Researcher: A phenylalanine in a loop stands out at this site on the target, a putative YheO-like domain-containing protein from Alphaproteobacteria. The binder is a nanobody, numbered sequentially rather than by an antibody scheme.

The target sequence is: MFRKRYKKDPDPTIGRGTVVPLVHGLSEALGPDYCILFYALTGGREARVAAVANGALAGLAVGDAAPEADRAAIDESLNPGAPGSLQYFSITAAGRRLRSDLIRIDGAGDAPPGFLVLHYDMARVELLQELVSHLTGGRSPEVAQDAAARADGLVEQGLQRAAQHLGKPLSFAGKVEKIQVVEWLDREGFFLFKGAVEALAREMGNTKYTIYAYLRESRMRSPD

The starting nanobody is: DVQLVESGGGSVQAGGSLRLSCAASGRTGPIESSAWFRQAPGKEREFVVAIKRDTGKTSYADSVKGRFTISVDNAKDTVYLQMNSLKPEDTAVYYCAAVARDPWIGEGIIYWGLGTQVTVSS

The predicted pose of the binder on its target:
């Protein structure tokens, strides 16, 4: 899919025609909490958005220049010996906090690199951190360890309430019922807890990959 | 595949007791959970009780709490449902169910018995 069709000479170059389907495909796979975009370098080494999905989340559209945080990450990725991917935090002009992943995609031969960026909206994670801070009084790492133990208890309680809401153990739920349970738990912030997906998978008798698929389906049906 | 065979159904008067049995057979991974469901005429199948085979943890529908008890004989691979203080609204076909993990796909699969009739007359 990402390569030209040559029988004996696979082309490693990724052009604009390949990048647009990749950006939109990742957006569909990862859901509405992600903005997926690709930067191309233009004359004078300026980075501009060549493709974007869910750009409103980051306040970005095709043709826009990279914001300061993204530009800094691009520059860092171009240093000799730099890793092919970087993780960083950024803040949009509207004050939205993002966790960002930049992936450098090298061109063939002398072609300039491109940059795939995934921006994750931190709003749900920040809500979880506020809850943990409130329950722990904003204390030191010792209190953070106690907060982790309380989060495990909240996951257990969430699973119990889900089974009560359903009226039967989650392992005996059909597929439609499981998706509804996943949707209900997501609205309650259940998936913000560490280990929540694994615990739900165990309780439902499914793999974690199945839970991820259900979560994505439920989020696409209920856009905010 | 797991095969489930129920027995012990029948007719009793209100206030009476019955004990249902569900024998499991076949070659699959271990049974993780066992349950009883019931279906009254004209109604959807509803949950009655379940037990996790590894921990013994039980779950009961509110309508049967305190009257029904699930138990397991692991040596015979048999699940029991003791039904006490039976009411006419308990009249239904009772189905045994089990979840066993499929060794090829790693997903739990629900297996169902054919059901046994329980009739409670007033």
């Amino acid at each position: 899919m990402f390569r030209k069709r040559y029988k004996k000479d696979p082309d490693p170059t990724i052009g604009r025609g390949t990048v647009v389907p990749l950006v939109h495909g990742l957006s569909e796979a990862l859901g509405p909490d992600y903005c997926i975009l690709f930067y191309a370098l233009t004359g004078g080494r300026e980075a501009r958005v060549a493709a974007v999905a869910n750009g409103a989340l980051a306040g970005l559209a095709v043709g826009d220049a990279a914001p300061e945080a993204d530009r800094a990450a691009i520059d860092e990725s171009l240093n000799p010996g730099a890793p092919g991917s970087l993780q960083y935090f950024s803040i949009t002009a509207a004050g939205r906090r993002l966790r960002s992943d930049l992936i450098r995609i090298d061109g063939a031969g002398d072609a300039p690199p491109g940059f795939l960026v995934l921006h994750y909206d931190m709003a749900r994670v920040e809500l979880l951190q506020e809850l943990v801070s409130h329950l722990t009084g904003g204390r030191s790492p010792e209190v953070a360890q106690d907060a982790a133990a309380r989060a495990d208890g909240l996951v257990e309680q969430g699973l119990q309430r889900a089974a009560q809401h359903l009226g039967k153990p989650l392992s005996f739920a059909g597929k439609v019922e499981k998706i509804q349970v996943v949707e209900w738990l997501d609205r309650e912030g259940f998936f913000l807890f560490k280990g929540a997906v694994e615990a739900l998978a165990r309780e439902m008798g499914n793999t974690k990959y199945t839970i991820y698929a259900y979560l994505r389906e439920s989020r696409m049906r209920s856009p905010d | 595949d797991v095969q489930l065979v129920e027995s012990g159904g029948g007719s009793v008067q209100a206030g009476g007791s019955l004990r249902l049995s569900c024998a499991a057979s076949g070659r699959t991974g271990p049974i993780e959970s066992s349950a009883w469901f019931r279906q009254a005429p004209g109604k959807e199948r509803e949950f009655v009780v379940a037990i996790k085979r590894d921990t013994g943890k039980t779950s009961y529908a509110d309508s049967v709490k305190g009257r029904f008890t699930i138990s397991v004989d692991n040596a015979k691979d048999t699940v029991y449902l003791q039904m006490n203080s039976l009411k006419p609204e308990d009249t239904a076909v009772y189905y045994c169910a089990a979840v066993a993990r499929d060794p090829w796909i790693g997903e739990g699969i629900i297996y169902w018995g054919l059901g046994t009739q329980v009739t409670v007359s007033s």

How do they meet?

Modeller: All structures and outcomes here are computed, so they are plausible predictions that no measurement has confirmed. That phenylalanine, target Phe172, lies among the binder's Ser33, Ala35, Phe37, Ala97, Val99 and Ile110. Nearby, binder Phe37, Phe47 and Ala50 cover the target's Lys168 and Pro169, and binder Lys52 forms a salt bridge with target Glu203. In CDR3, Glu107 and Gly108 hydrogen-bond to the target stretch from Gly205 to Thr210.

Researcher: What happens with binder Glu107 to Asn?

Modeller: It is predicted to bind worse, so the starting design remains the running best. The glutamate hydrogen-bonds to target Asn206, Thr207 and Thr210, including the backbone of Thr207. Asparagine is shorter and uncharged, and may be unable to span these donors, but the variant's placement is too uncertain to describe its contacts.

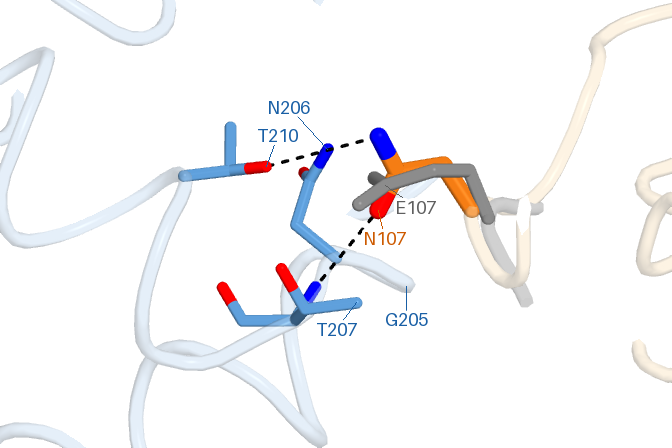
Binder Glu107 to Asn, with the old side chain gray, the new one orange, and target Gly205, Asn206, Thr207 and Thr210 blue. Only one of the repeated predictions is pictured each time, with dashes for its possible hydrogen bonds; the description keeps to bonds found in a majority of the models.

Researcher: And Lys57 to Ser, in CDR2?

Modeller: That is predicted to be tolerated, with no gain, and is not kept. The lysine only grazes target Glu156 and Gln160, and serine has no lasting contact. Binder Ala50 also loses its packing against target Pro169, so neither interaction appears decisive.

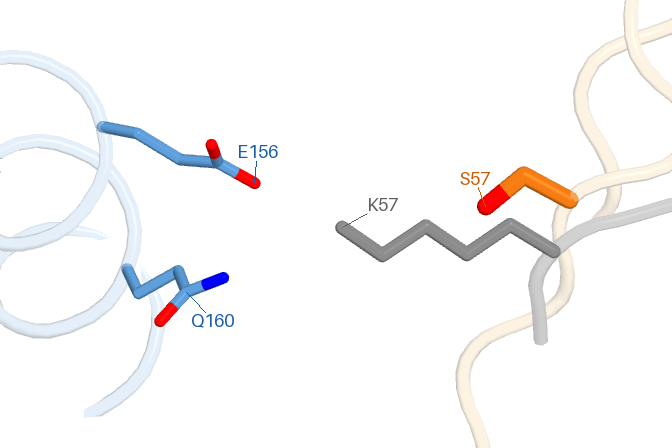
Binder Lys57 to Ser, with target Glu156 and Gln160.

Researcher: How does Gly106 to Ser fare in CDR3?

Modeller: Predicted binding is about the same, and glycine stays. Either residue just brushes target Thr207, which suggests room for a small side chain but little for it to do.

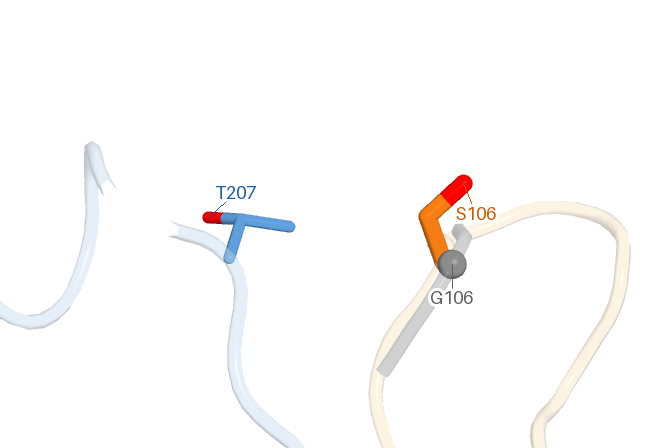
Binder Gly106 to Ser, with target Thr207.

Researcher: What about Arg101 to Lys, in the same loop?

Modeller: The substitution is computed to be neutral, leaving the running best unchanged. Arginine skims target Gly205 and Asn206, whereas lysine keeps the positive charge without settling against the target. Such marginal contacts probably contribute little.

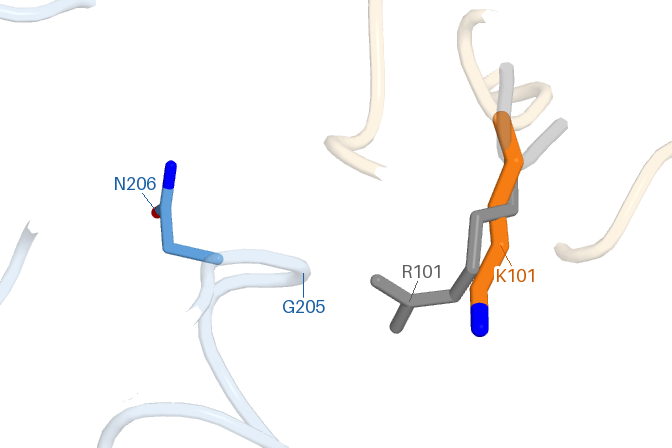
Binder Arg101 to Lys, with target Gly205 and Asn206.

Researcher: What does Ser59 to Met do in CDR2?

Modeller: It is predicted to boost binding, and this design becomes the running best. Serine scarcely reaches target Pro169, while methionine lies against Ala163, Gly167, Lys168 and Pro169, where a target helix gives way to a loop. A methyl group, a proline ring and the hydrocarbon part of a lysine all offer nonpolar surface. Covering it with a long, flexible, hydrophobic side chain is the likely benefit.

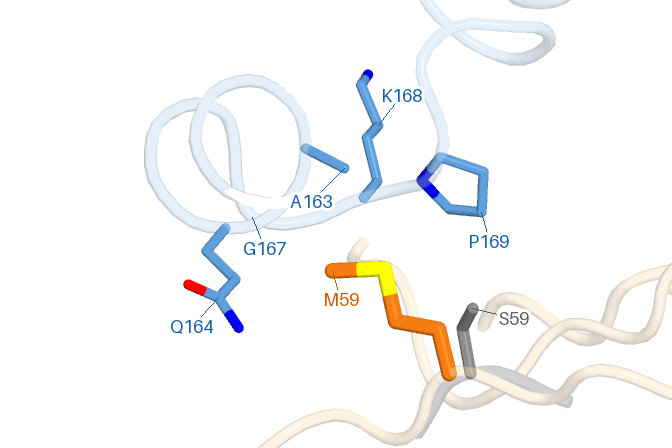
Binder Ser59 to Met, with target Ala163, Gln164, Gly167, Lys168 and Pro169.

Researcher: From that design, what follows from binder Met59 to Asp?

Modeller: The variant is predicted to bind far worse, so methionine stays. No reliable arrangement of the complex emerges, which leaves the cause to inference. Aspartate is probably too short to replace methionine's packing from target Ala163 to Pro169, and taking a carboxylate out of water to face nonpolar surface is costly.

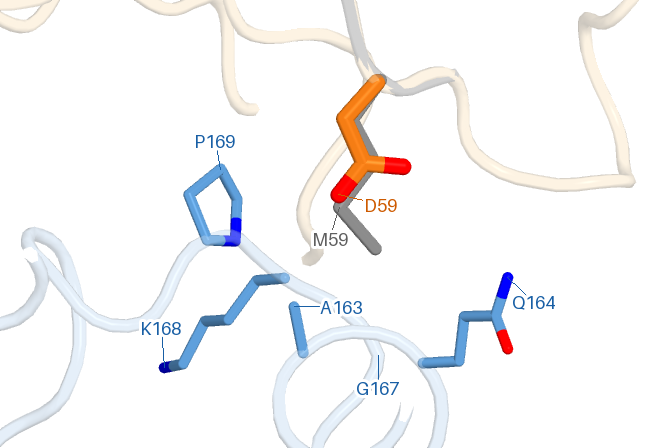
Binder Met59 to Asp, laid onto the earlier design's pose, with target Ala163, Gln164, Gly167, Lys168 and Pro169.

Researcher: And binder Met59 to Phe?

Modeller: This is predicted to be tolerated without improving on methionine, which is retained. The ring covers the same target residues, Ala163, Gly167, Lys168 and Pro169, consistent with a patch that accepts hydrophobic side chains of different shapes. The salt bridge from binder Lys52 to target Glu203 is lost, though whether that offsets a gain in packing is unclear.

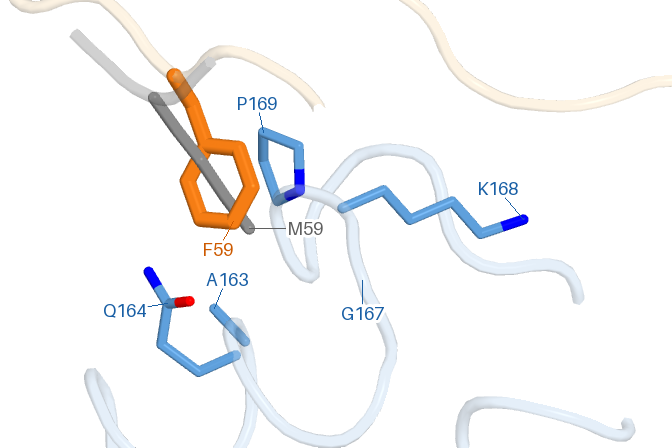
Binder Met59 to Phe, with target Ala163, Gln164, Gly167, Lys168 and Pro169.

Researcher: This round repeats binder Glu107 to Asn, now with Met59 present. What is the outcome?

Modeller: It is again computed to be unfavorable, and glutamate stays. Asparagine keeps a hydrogen bond to the backbone of target Thr207, but loses the other bonds to Asn206, Thr207 and Thr210, along with the packing on Asn206 and Thr207. The backbone bond alone seems a poor replacement for that network.

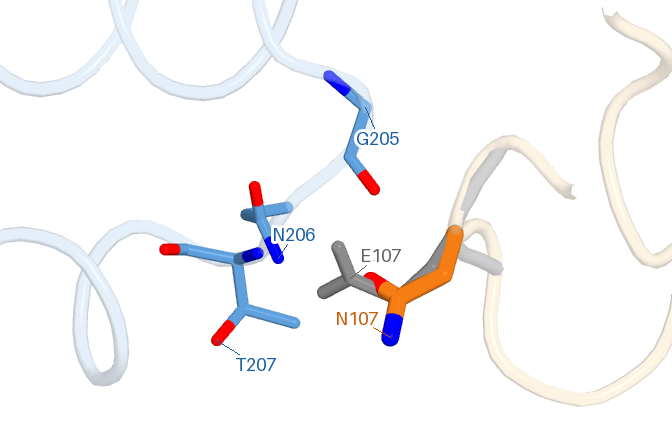
Binder Glu107 to Asn, with the old binder laid onto the new pose beside target Gly205, Asn206 and Thr207.

Researcher: How about binder Glu107 to Leu?

Modeller: Leucine is predicted to diminish binding and is not carried forward. It rests against target Asn206, but the hydrogen bonds disappear and the binder shifts on the target. This polar patch appears to need an acceptor for its amide and hydroxyl groups, which a hydrocarbon side chain cannot supply.

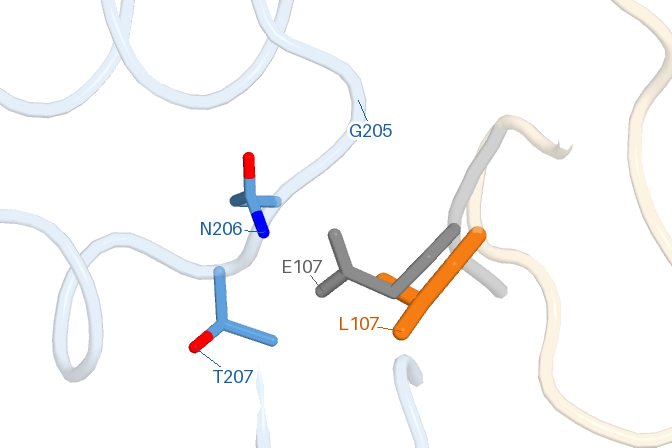
Binder Glu107 to Leu, with the old binder laid onto the new pose beside target Gly205, Asn206 and Thr207.

Researcher: What comes of binder Met59 to Arg?

Modeller: That substitution is predicted to be damaging, so the running best keeps Met59. Of methionine's target partners, arginine holds only Pro169. Length alone seems insufficient, perhaps because the charged tip prefers water and is poorly suited to the neighborhood of target Lys168.

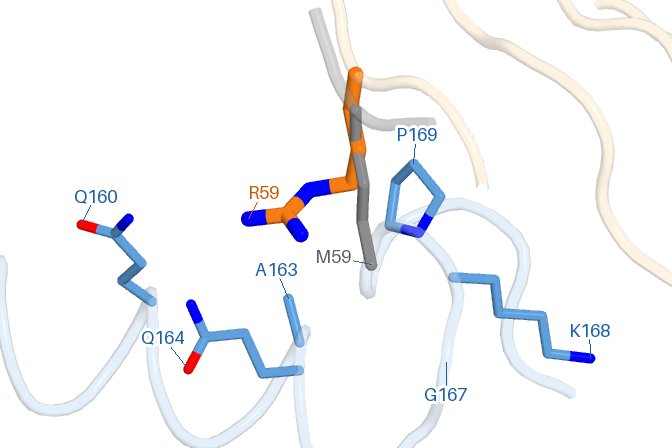
Binder Met59 to Arg, with target Gln160, Ala163, Gln164, Gly167, Lys168 and Pro169.

Researcher: In CDR1, what is the effect of Ser34 to Asn?

Modeller: Predicted binding hardly changes, and serine is retained. Both residues make only glancing contact with target Phe172. Although binder Ser33 and Ala35 pack on that residue, the position between them seems to have little part in holding it.

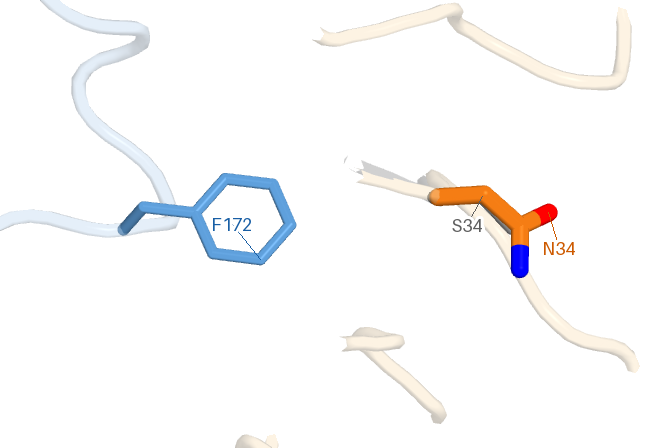
Binder Ser34 to Asn, with target Phe172.

Researcher: And Ile110 to Phe, in CDR3?

Modeller: It is predicted to bind worse, and isoleucine stays. Both side chains sit against target Phe172, so the contacts do not explain the difference. A larger, rigid ring may fit less comfortably among the other binder residues gathered there.

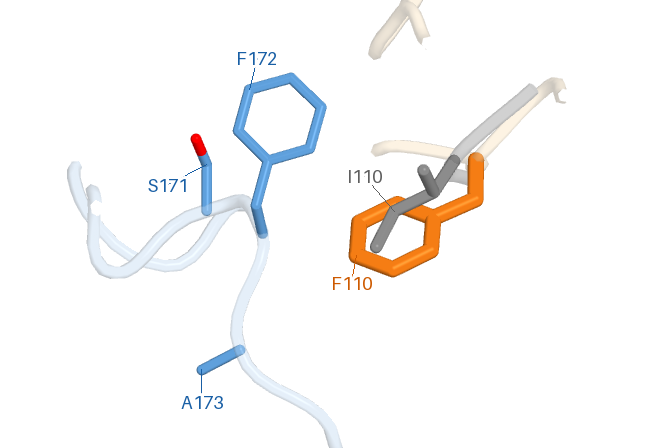
Binder Ile110 to Phe, with target Ser171, Phe172 and Ala173.

Researcher: What does Trp104 to Glu do, also in CDR3?

Modeller: It is predicted to be advantageous, and Glu104 joins Met59 in the running best. Neither tryptophan nor glutamate touches the target consistently, so direct contacts offer no explanation. Exchanging a bulky aromatic for a charged group could alter the loop's shape or its longer-range electrostatics, but that is conjecture.

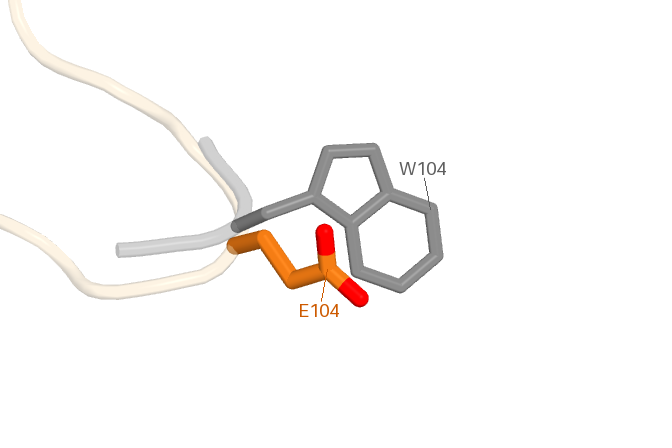
Binder Trp104 to Glu, with no target residue close enough to be drawn.

Researcher: How does binder Gly108 to Arg compare with that design?

Modeller: It is computed to be unfavorable and is dropped. Arginine preserves glycine's backbone hydrogen bond with target Gly205, adds bonds to the backbones of Ser171 and Ala173, and packs against Ser171 and Gly205. It also brings positive charge close to target Lys178. That repulsion may outweigh the additions, since more contacts need not mean a better interface.

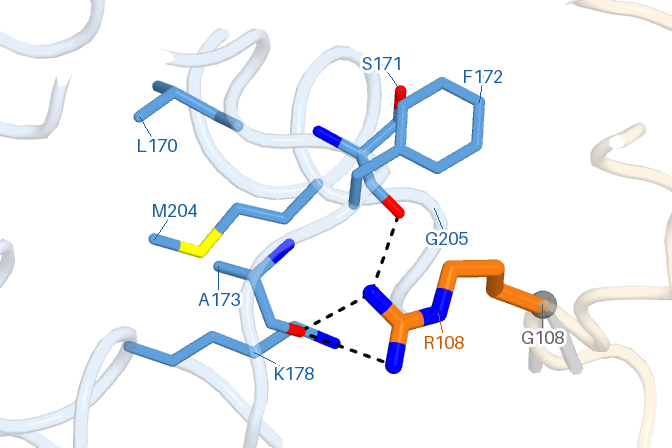
Binder Gly108 to Arg, with target residues including Ser171, Ala173, Lys178 and Gly205.

Researcher: And binder Gly108 to Ser?

Modeller: With serine the design is predicted to bind better, and it becomes the running best. The backbone hydrogen bond with target Gly205 persists, and serine now also nestles against that residue. A small, neutral side chain plausibly improves the fit without arginine's charge penalty.

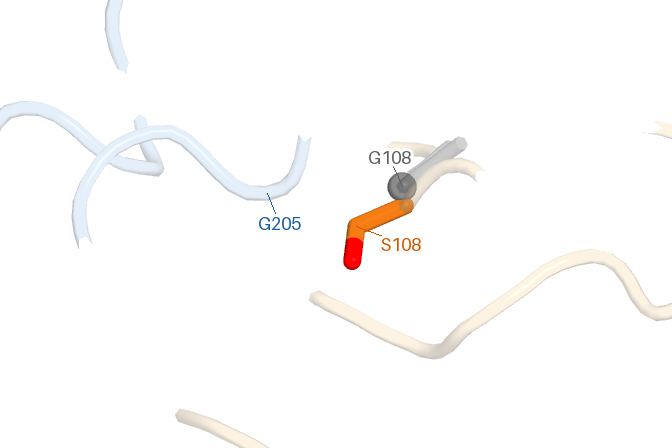
Binder Gly108 to Ser, with target Gly205.

Researcher: Which design is best overall?

Modeller: The one combining Ser59 to Met, Trp104 to Glu and Gly108 to Ser. It is predicted to bind far better than the start, with moderate confidence in the modelled interface.

Its sequence is: DVQLVESGGGSVQAGGSLRLSCAASGRTGPIESSAWFRQAPGKEREFVVAIKRDTGKTMYADSVKGRFTISVDNAKDTVYLQMNSLKPEDTAVYYCAAVARDPEIGESIIYWGLGTQVTVSS

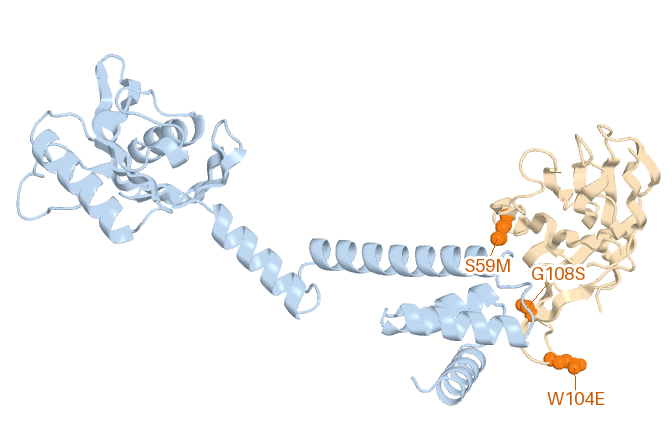
The whole final complex, with the target pale blue, the binder pale orange, and binder Met59, Glu104 and Ser108 as orange spheres.

Researcher: What does this target want from a binder?

Modeller: The predictions favor a largely nonpolar cradle for target Phe172, formed by binder Ser33, Ala35, Phe37, Ala97, Val99 and Ile110. Only position 110 is varied among these, and isoleucine is preferred to phenylalanine. Binder Phe47, Ala50 and Lys52 add contacts that no substitution tests directly.

At binder position 59, they favor a sizable hydrophobic side chain, methionine or phenylalanine, over the target patch from Ala163 to Pro169. At 107, they favor glutamate, which reaches target Asn206, Thr207 and Thr210, and at 108 a small, neutral serine against target Gly205. Glutamate is also preferred to tryptophan at 104, for reasons that remain unclear.

The choices they weigh against are charge at binder position 59, especially aspartate, a shorter or nonpolar side chain at 107, an aromatic ring at 110, and a long, positive side chain at 108 that approaches target Lys178.